# Replacing side chains on a minibinder for a Spiribacter DUF4864 protein

How does a small protein hold on to a surface where arginines, charged and well hydrated, lie among nonpolar side chains? Burying the nonpolar parts releases water, but any charge buried with them needs a partner. That is the problem this site on a DUF4864 domain-containing protein from Spiribacter poses for an 88-residue minibinder.

Target sequence: MPYARPLHGLMASVLLTTAAVASEPATPGPDLTAREVVDIQLQALSDNDSPTPDAGIEQVWAFAHPDNRSVTGPLPRFKRMLKGPGYGVLINHASAEIITLDEGRGRALYRVRVRDCDGGFYRFRWRLERASLDAGEAWMTTGVTPARDTGEQML

Starting binder: MDELRTLKVKTKSGKNLEAFFFIYPEEDDGPPPIAFVQIWKEDDDDLDNLDDEDVKEVIDAIKSLPEVKEVSKKKLNGILYDIEVRLR

Predicted starting complex, target first:
Amino acid sequence: MPYARPLHGLMASVLLTTAAVASEPATPGPDLTAREVVDIQLQALSDNDSPTPDAGIEQVWAFAHPDNRSVTGPLPRFKRMLKGPGYGVLINHASAEIITLDEGRGRALYRVRVRDCDGGFYRFRWRLERASLDAGEAWMTTGVTPARDTGEQML
Amino acid sequence: MDELRTLKVKTKSGKNLEAFFFIYPEEDDGPPPIAFVQIWKEDDDDLDNLDDEDVKEVIDAIKSLPEVKEVSKKKLNGILYDIEVRLR
Repeated sequence: MPYARPLHGLMASVLLTTAAVASEPATPGPDLTAREVVDIQLQALSDNDSPTPDAGIEQVWAFAHPDNRSVTGPLPRFKRMLKGPGYGVLINHASAEIITLDEGRGRALYRVRVRDCDGGFYRFRWRLERASLDAGEAWMTTGVTPARDTGEQML
Repeated sequence: MDELRTLKVKTKSGKNLEAFFFIYPEEDDGPPPIAFVQIWKEDDDDLDNLDDEDVKEVIDAIKSLPEVKEVSKKKLNGILYDIEVRLR
């Protein structure tokens, strides 16, 4: 009787390829959670000039609470602010991590840690409130602290 | 005169607050140089609104800065204020 060694488990590396669908710009609406609104903004900023220049910043603007817009606008002024000190590291960042700090009563607060393309790490607090818009209830950004260098570096 | 970035205030109520200044270095069609100011709790990770008296203390501290000419507008939305700070 020939010796038999147990076969090691099959290693069919089936890579599930998900077809990347070009996403349309997101709009405020009742179907988005506060966490999803932060994710949308960070994803848009990570590829700021796709499909058009500053499309990422324009997505942040789309989710800016009307009260926030009234002090940070108009849009050209808002774009200069986002590109300037305190926020510029968000533009075309390498990766982001979102941590829930607090949620409730139509308000939400997140800590965002961003890795820039030079290996620096920066921390933000991202505050949202539920707002009644013409299109219905939506989570909207009411404030983002400027970047704080965490002191971490890539090895 | 150096650009204002952050002012830290410990209020009489014991809160540690930070005022972040966003100075618009380019004037489109507007008046003299201004800043937009956000006020945050420094280390608190909660959603409570700032107390009006604590905010008043921060505004008074801003007015006392030697580079500040005038503080003219105020709008409350929790942590975001429309504060116009004219510089010398």

Each variant makes one replacement in the running best, which at first is the starting binder. All structures and outcomes here are model predictions, untested by experiment.

## Glutamate 18 to methionine

Q: Is replacing glutamate 18 with methionine predicted to raise, lower or preserve binding?

A: Preserve it. Glu18, on the binder's second strand, forms a salt bridge with target Arg148, while methionine finds no lasting partner. That charge pair appears dispensable.

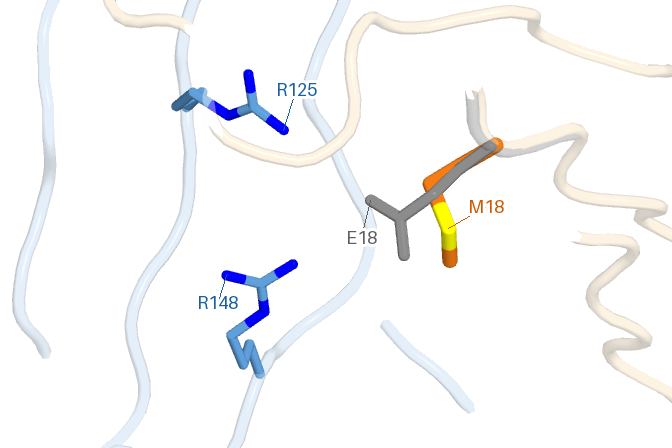
Glutamate 18 to methionine near target Arg125 and Arg148, with the old side chain gray, the new one orange and target residues blue. Here and below, any dashes link polar atoms that lie close in one sampled model; some don't hold up in repeat predictions, and the text doesn't count them.

## Tyrosine 24 to aspartate

Q: Is tyrosine 24 to aspartate predicted to be affinity-enhancing, affinity-reducing or neutral?

A: Neutral. Tyr24, on the same strand, rests against target Arg77. Aspartate keeps that contact and bridges to Arg77 and Arg80, perhaps just making up for the lost ring.

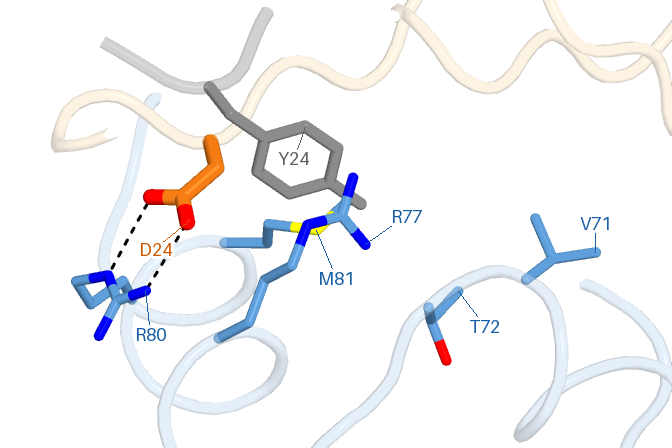
Tyrosine 24 to aspartate, with target Arg77, Arg80 and Met81.

## Aspartate 82 to glycine

Q: True or false: aspartate 82 to glycine would outperform the running best in predicted binding.

A: False, the two would tie. Asp82, on the fifth strand, lies against target Val71, which glycine only grazes. A carboxylate probably contributes little beside this nonpolar side chain.

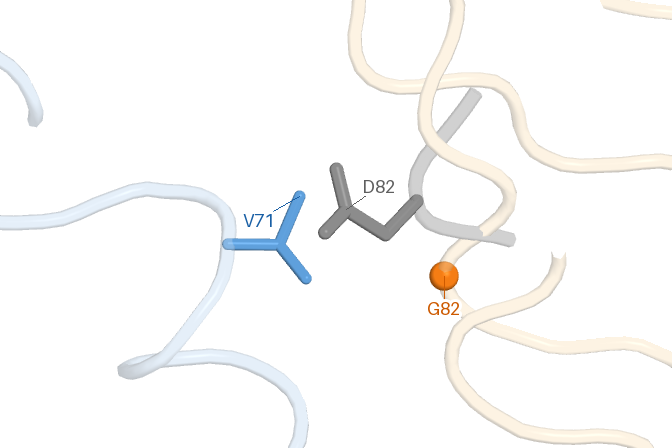
Aspartate 82 to glycine, with target Val71.

## Aspartate 45 to serine

Q: Does aspartate 45 to serine raise, lower or preserve modelled binding?

A: It preserves it. Loop residue Asp45 touches target Leu101 and pairs with Arg111; serine merely brushes Leu109. The binder's Asp44 takes over the Leu101 contact, which may compensate.

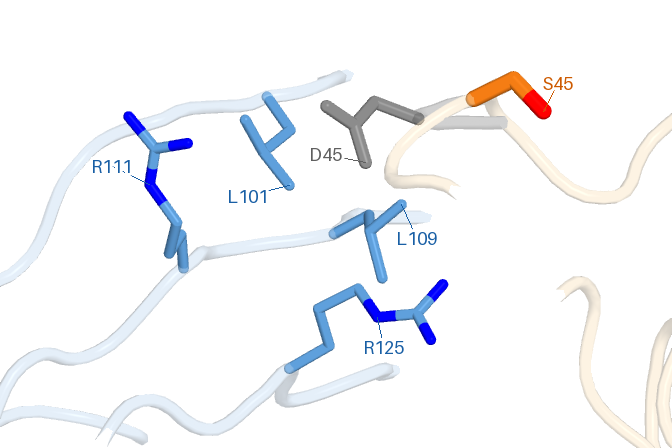
Aspartate 45 to serine, with target Leu101, Leu109 and Arg111.

## Aspartate 82 to isoleucine

Q: How does aspartate 82 to isoleucine classify by predicted affinity?

A: Affinity-enhancing, and it becomes the running best. Isoleucine still meets target Val71, now hydrocarbon against hydrocarbon. Since glycine gave no gain, adding nonpolar surface probably matters more than removing the charge. Elsewhere, binder Asp2 reaches target Arg80, and binder Asp44 pairs with target Arg111 and Arg123.

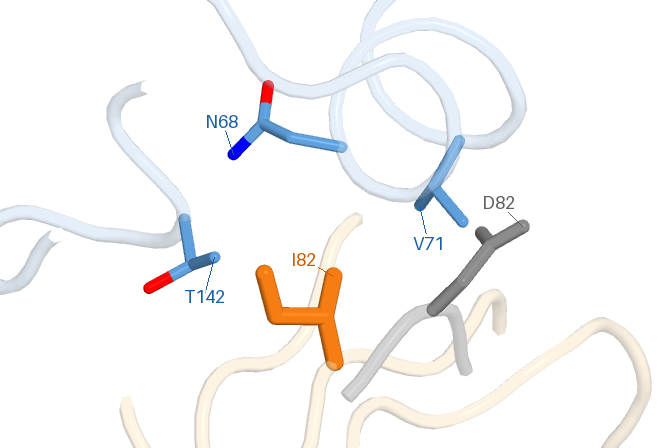
Aspartate 82 to isoleucine near target Asn68, Val71 and Thr142, with the old binder overlaid on the new pose.

## Glutamine 38 to glutamate

Q: True or false: glutamine 38 to glutamate is expected to bind better than the running best.

A: False, it would underperform by a wide margin. From the third strand, Gln38 hydrogen-bonds to target Tyr87 and the Val144 backbone. Glutamate loses both and only skims Asn68. Though similar in shape, it is charged and cannot donate hydrogen bonds, which likely explains the drop.

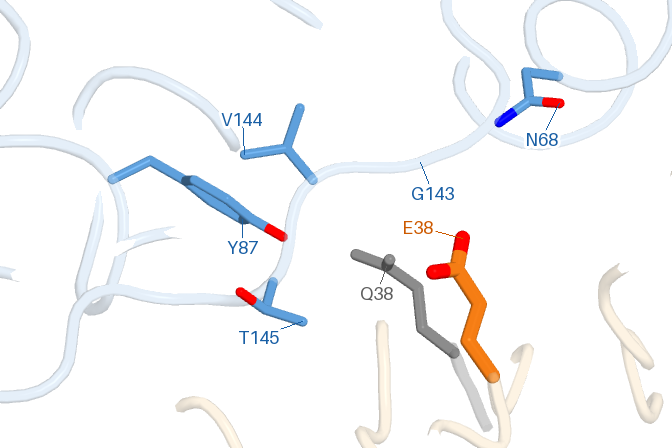
Glutamine 38 to glutamate, with target Asn68, Tyr87 and Val144.

## Phenylalanine 36 to glutamate

Q: What is phenylalanine 36 to glutamate predicted to do to binding?

A: Lower it. Phe36, also on the third strand, covers target Val71, Thr72 and Met81. Glutamate pairs with Arg77 and Arg80 instead, the binder moves, and its Gln38 loses the bond to target Val144. Salt bridges seem a poor trade for nonpolar cover here.

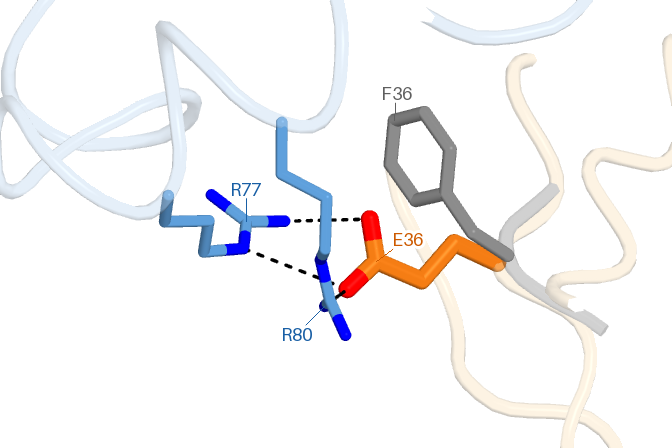
Phenylalanine 36 to glutamate near target Arg77 and Arg80, with the old binder overlaid on the new pose.

## Leucine 76 to tyrosine

Q: Is leucine 76 to tyrosine enhancing, reducing or neutral for computed affinity?

A: Neutral. Neither side chain makes a persistent target contact from this spot on the fourth strand, so the tolerance is unsurprising.

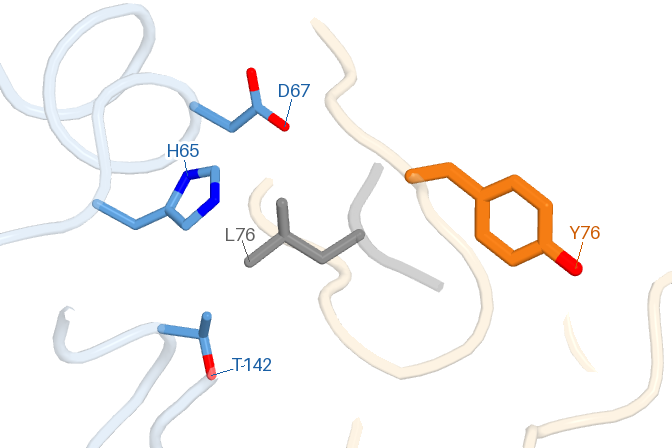
Leucine 76 to tyrosine, with target His65, Asp67 and Thr142.

## Glutamate 3 to serine

Q: True or false: glutamate 3 to serine would beat the running best in modelled binding.

A: False, it would underperform. Both residues, on the first strand, only graze target Pro85, so the local contacts do not explain the decline.

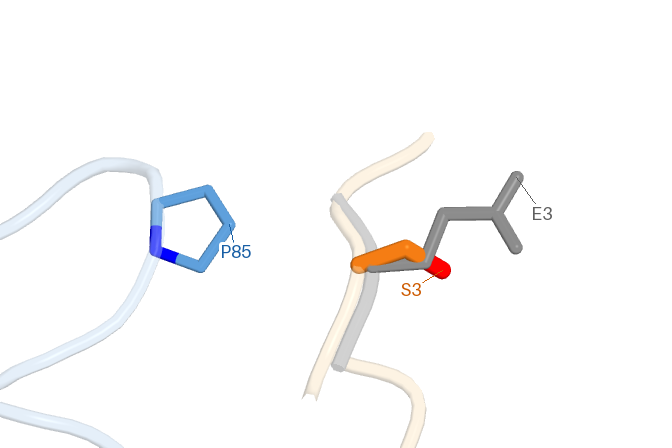
Glutamate 3 to serine, with target Pro85.

## Phenylalanine 36 to tyrosine

Q: Should phenylalanine 36 to tyrosine raise, lower or preserve predicted binding?

A: Lower it. Tyrosine keeps target Val71 but loses Thr72 and Met81. The binder settles differently, and its Phe22 leaves target Pro146. The added hydroxyl may be too polar or too bulky for this patch.

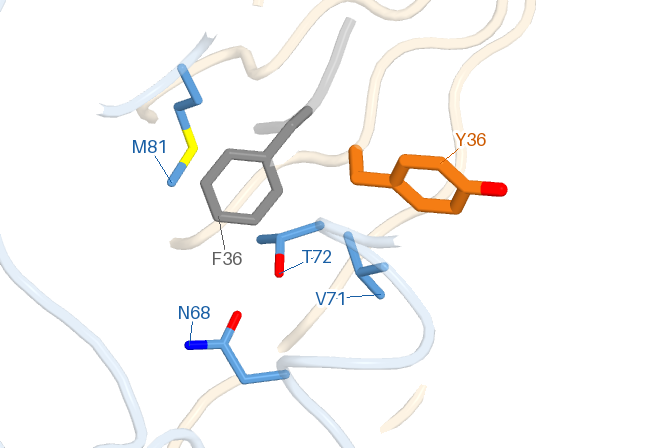
Phenylalanine 36 to tyrosine, with target Val71, Thr72 and Met81.

## Leucine 4 to phenylalanine

Q: Which class of predicted effect fits leucine 4 to phenylalanine?

A: Affinity-reducing. Both side chains reach from the first strand to target Pro85 and Pro146. The ring may fit less comfortably, and binder Asp2 loses target Arg80, but the contacts show no clear cause.

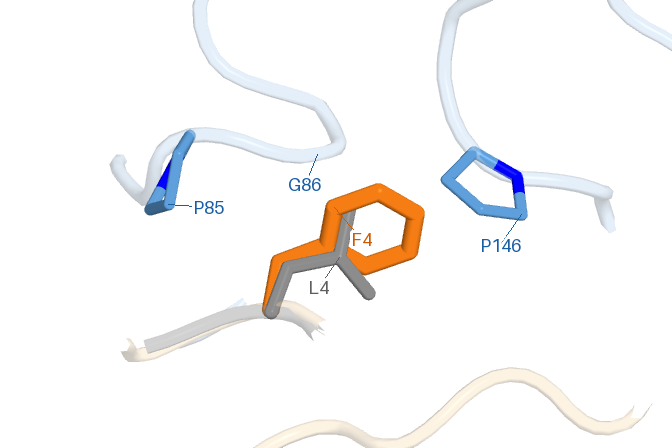
Leucine 4 to phenylalanine, with target Pro85, Gly86 and Pro146.

## Aspartate 2 to glutamate

Q: True or false: aspartate 2 to glutamate is predicted to outperform the running best.

A: False, they would tie. Near the binder's N-terminus, Asp2 pairs with target Arg80, whereas the longer glutamate lies against Pro85. This salt bridge also looks optional.

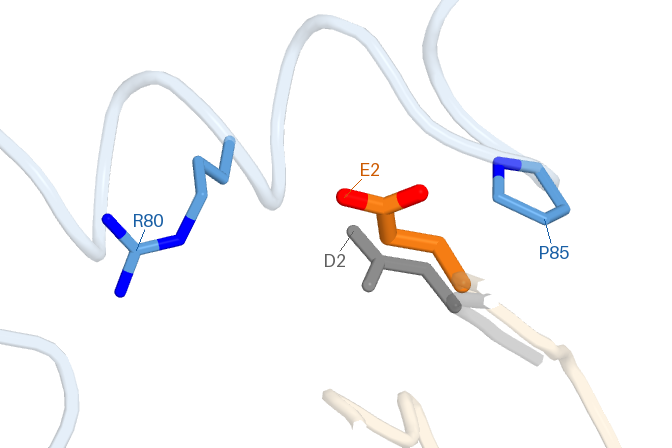
Aspartate 2 to glutamate, with target Arg80 and Pro85.

## Glutamate 42 to aspartate

Q: Does glutamate 42 to aspartate raise, lower or preserve expected binding?

A: It lowers it. Loop residue Glu42 brushes target Arg125, and aspartate brushes Arg125 and Arg148. Binder Asp45 loses its bridge to target Arg111, but serine 45 lost that harmlessly, so the cause is unclear.

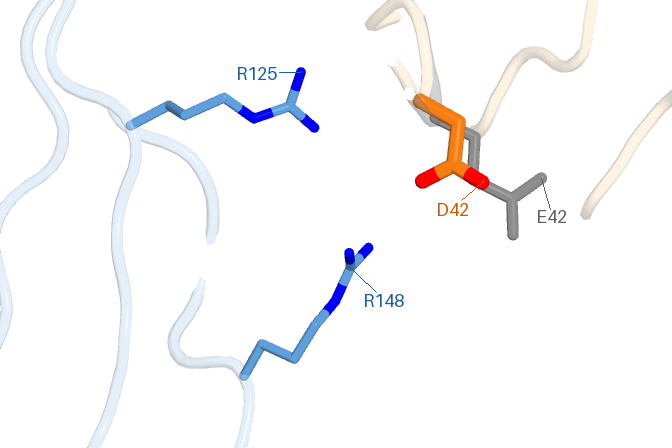
Glutamate 42 to aspartate, with target Arg125 and Arg148.

## Phenylalanine 20 to leucine

Q: Is phenylalanine 20 to leucine modelled as affinity-enhancing, affinity-reducing or neutral?

A: Affinity-reducing. On the second strand, Phe20 spans target Thr145 and Pro146; leucine reaches only Pro146. The binder repositions, and its Phe22 loses Pro146. The broad, flat ring probably helps seat this strand.

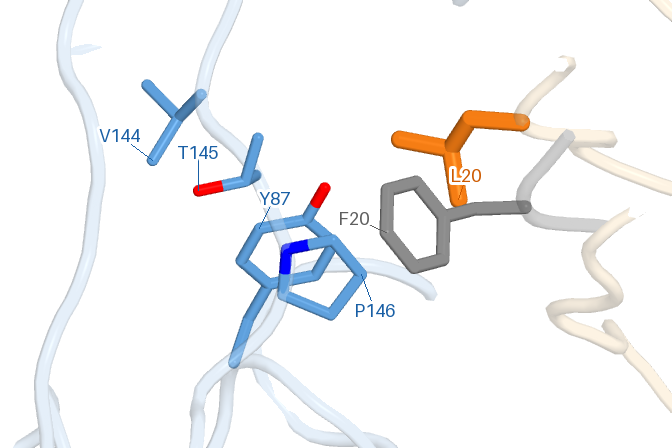
Phenylalanine 20 to leucine, with target Thr145 and Pro146.

## Lysine 41 to alanine

Q: True or false: lysine 41 to alanine would improve on the running best's predicted binding.

A: False, it would fall far short. Lys41, on the third strand, hydrogen-bonds to target Arg125 through its backbone, and alanine does too. The contacts leave this large loss unexplained; lysine might support the binder's own structure beside its acidic loop.

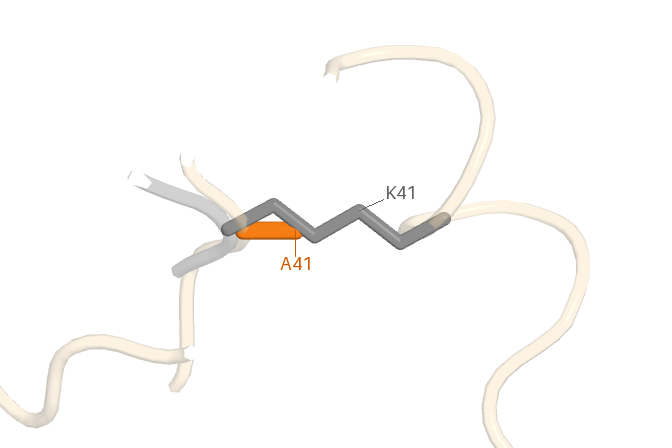
Close-up of lysine 41 to alanine, with no target residue near enough to draw.

## Phenylalanine 36 to isoleucine

Q: Is phenylalanine 36 to isoleucine predicted to raise, lower or preserve binding?

A: Raise it, and this variant becomes the running best, keeping Ile82. Isoleucine holds target Val71 and Met81 while giving up Thr72, and binder Glu27 gains a bridge to target Arg80. Taken with the glutamate and tyrosine results, this suggests a preference for a compact, wholly nonpolar side chain. Branched residues also tend to suit strands.

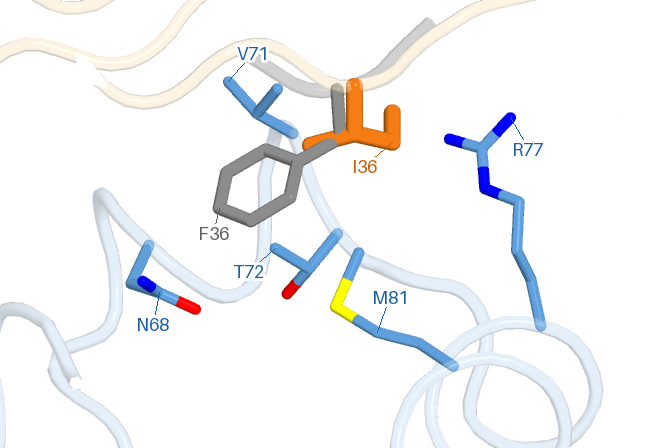
Phenylalanine 36 to isoleucine, with target Val71, Thr72 and Met81.

## Isoleucine 83 to leucine

Q: How does isoleucine 83 to leucine classify by computed affinity?

A: Neutral. Both isomers make only glancing contact with target Val71 from the fifth strand, so their branching seems to matter little.

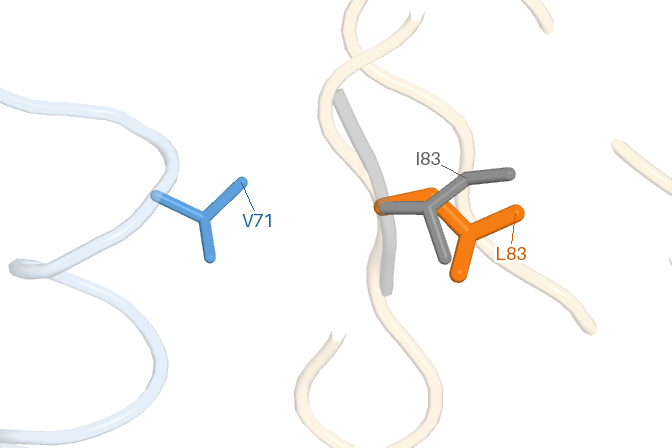
Isoleucine 83 to leucine, with target Val71.

## Glutamate 27 to alanine

Q: True or false: glutamate 27 to alanine would outdo the running best in predicted binding.

A: False, the two would tie. Alanine gives up this loop residue's salt bridge to target Arg80, which suggests that the bridge was not behind the gain from Ile36.

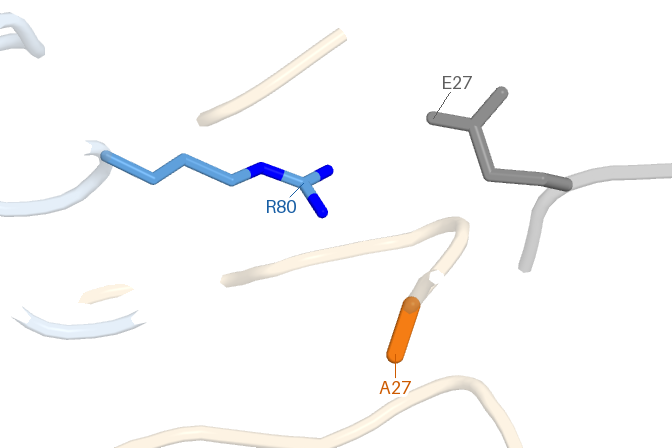
Glutamate 27 to alanine near target Arg80, with the old binder overlaid on the new pose.

## What this target wants from a binder

The best design carries two replacements, aspartate 82 to isoleucine and phenylalanine 36 to isoleucine. It is predicted to bind far better than the start, with a confidently modelled interface.

Final binder: MDELRTLKVKTKSGKNLEAFFFIYPEEDDGPPPIAIVQIWKEDDDDLDNLDDEDVKEVIDAIKSLPEVKEVSKKKLNGILYIIEVRLR

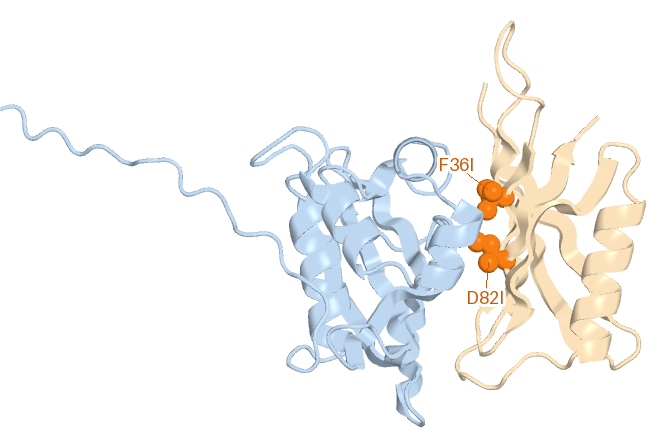
The final complex, with the target pale blue, the binder pale orange and the replaced side chains as orange spheres.

The predictions favor branched nonpolar side chains at binder positions 36 and 82, covering target Val71 and, from position 36, Met81. They favor a neutral amide at binder position 38 for target Tyr87 and Val144, and phenylalanine at 20 and leucine at 4 around target Pro146. Binder Lys41, Glu3 and Glu42 are worth keeping, though the reasons are unclear.

Binder Phe22, Trp40 and Leu47 also make broad modelled contacts, centred respectively on target Tyr87, Arg125 and Leu109, but none was varied.

The salt bridges from binder positions 2, 18, 27 and 45 each appear expendable, and new ones from 24 bring no predicted gain. The predictions argue against glutamate at 36 or 38, tyrosine at 36, a ring at 4, leucine at 20 and alanine at 41. For all its arginines, this site appears to reward close nonpolar fit and well-placed hydrogen bonds more than extra negative charge.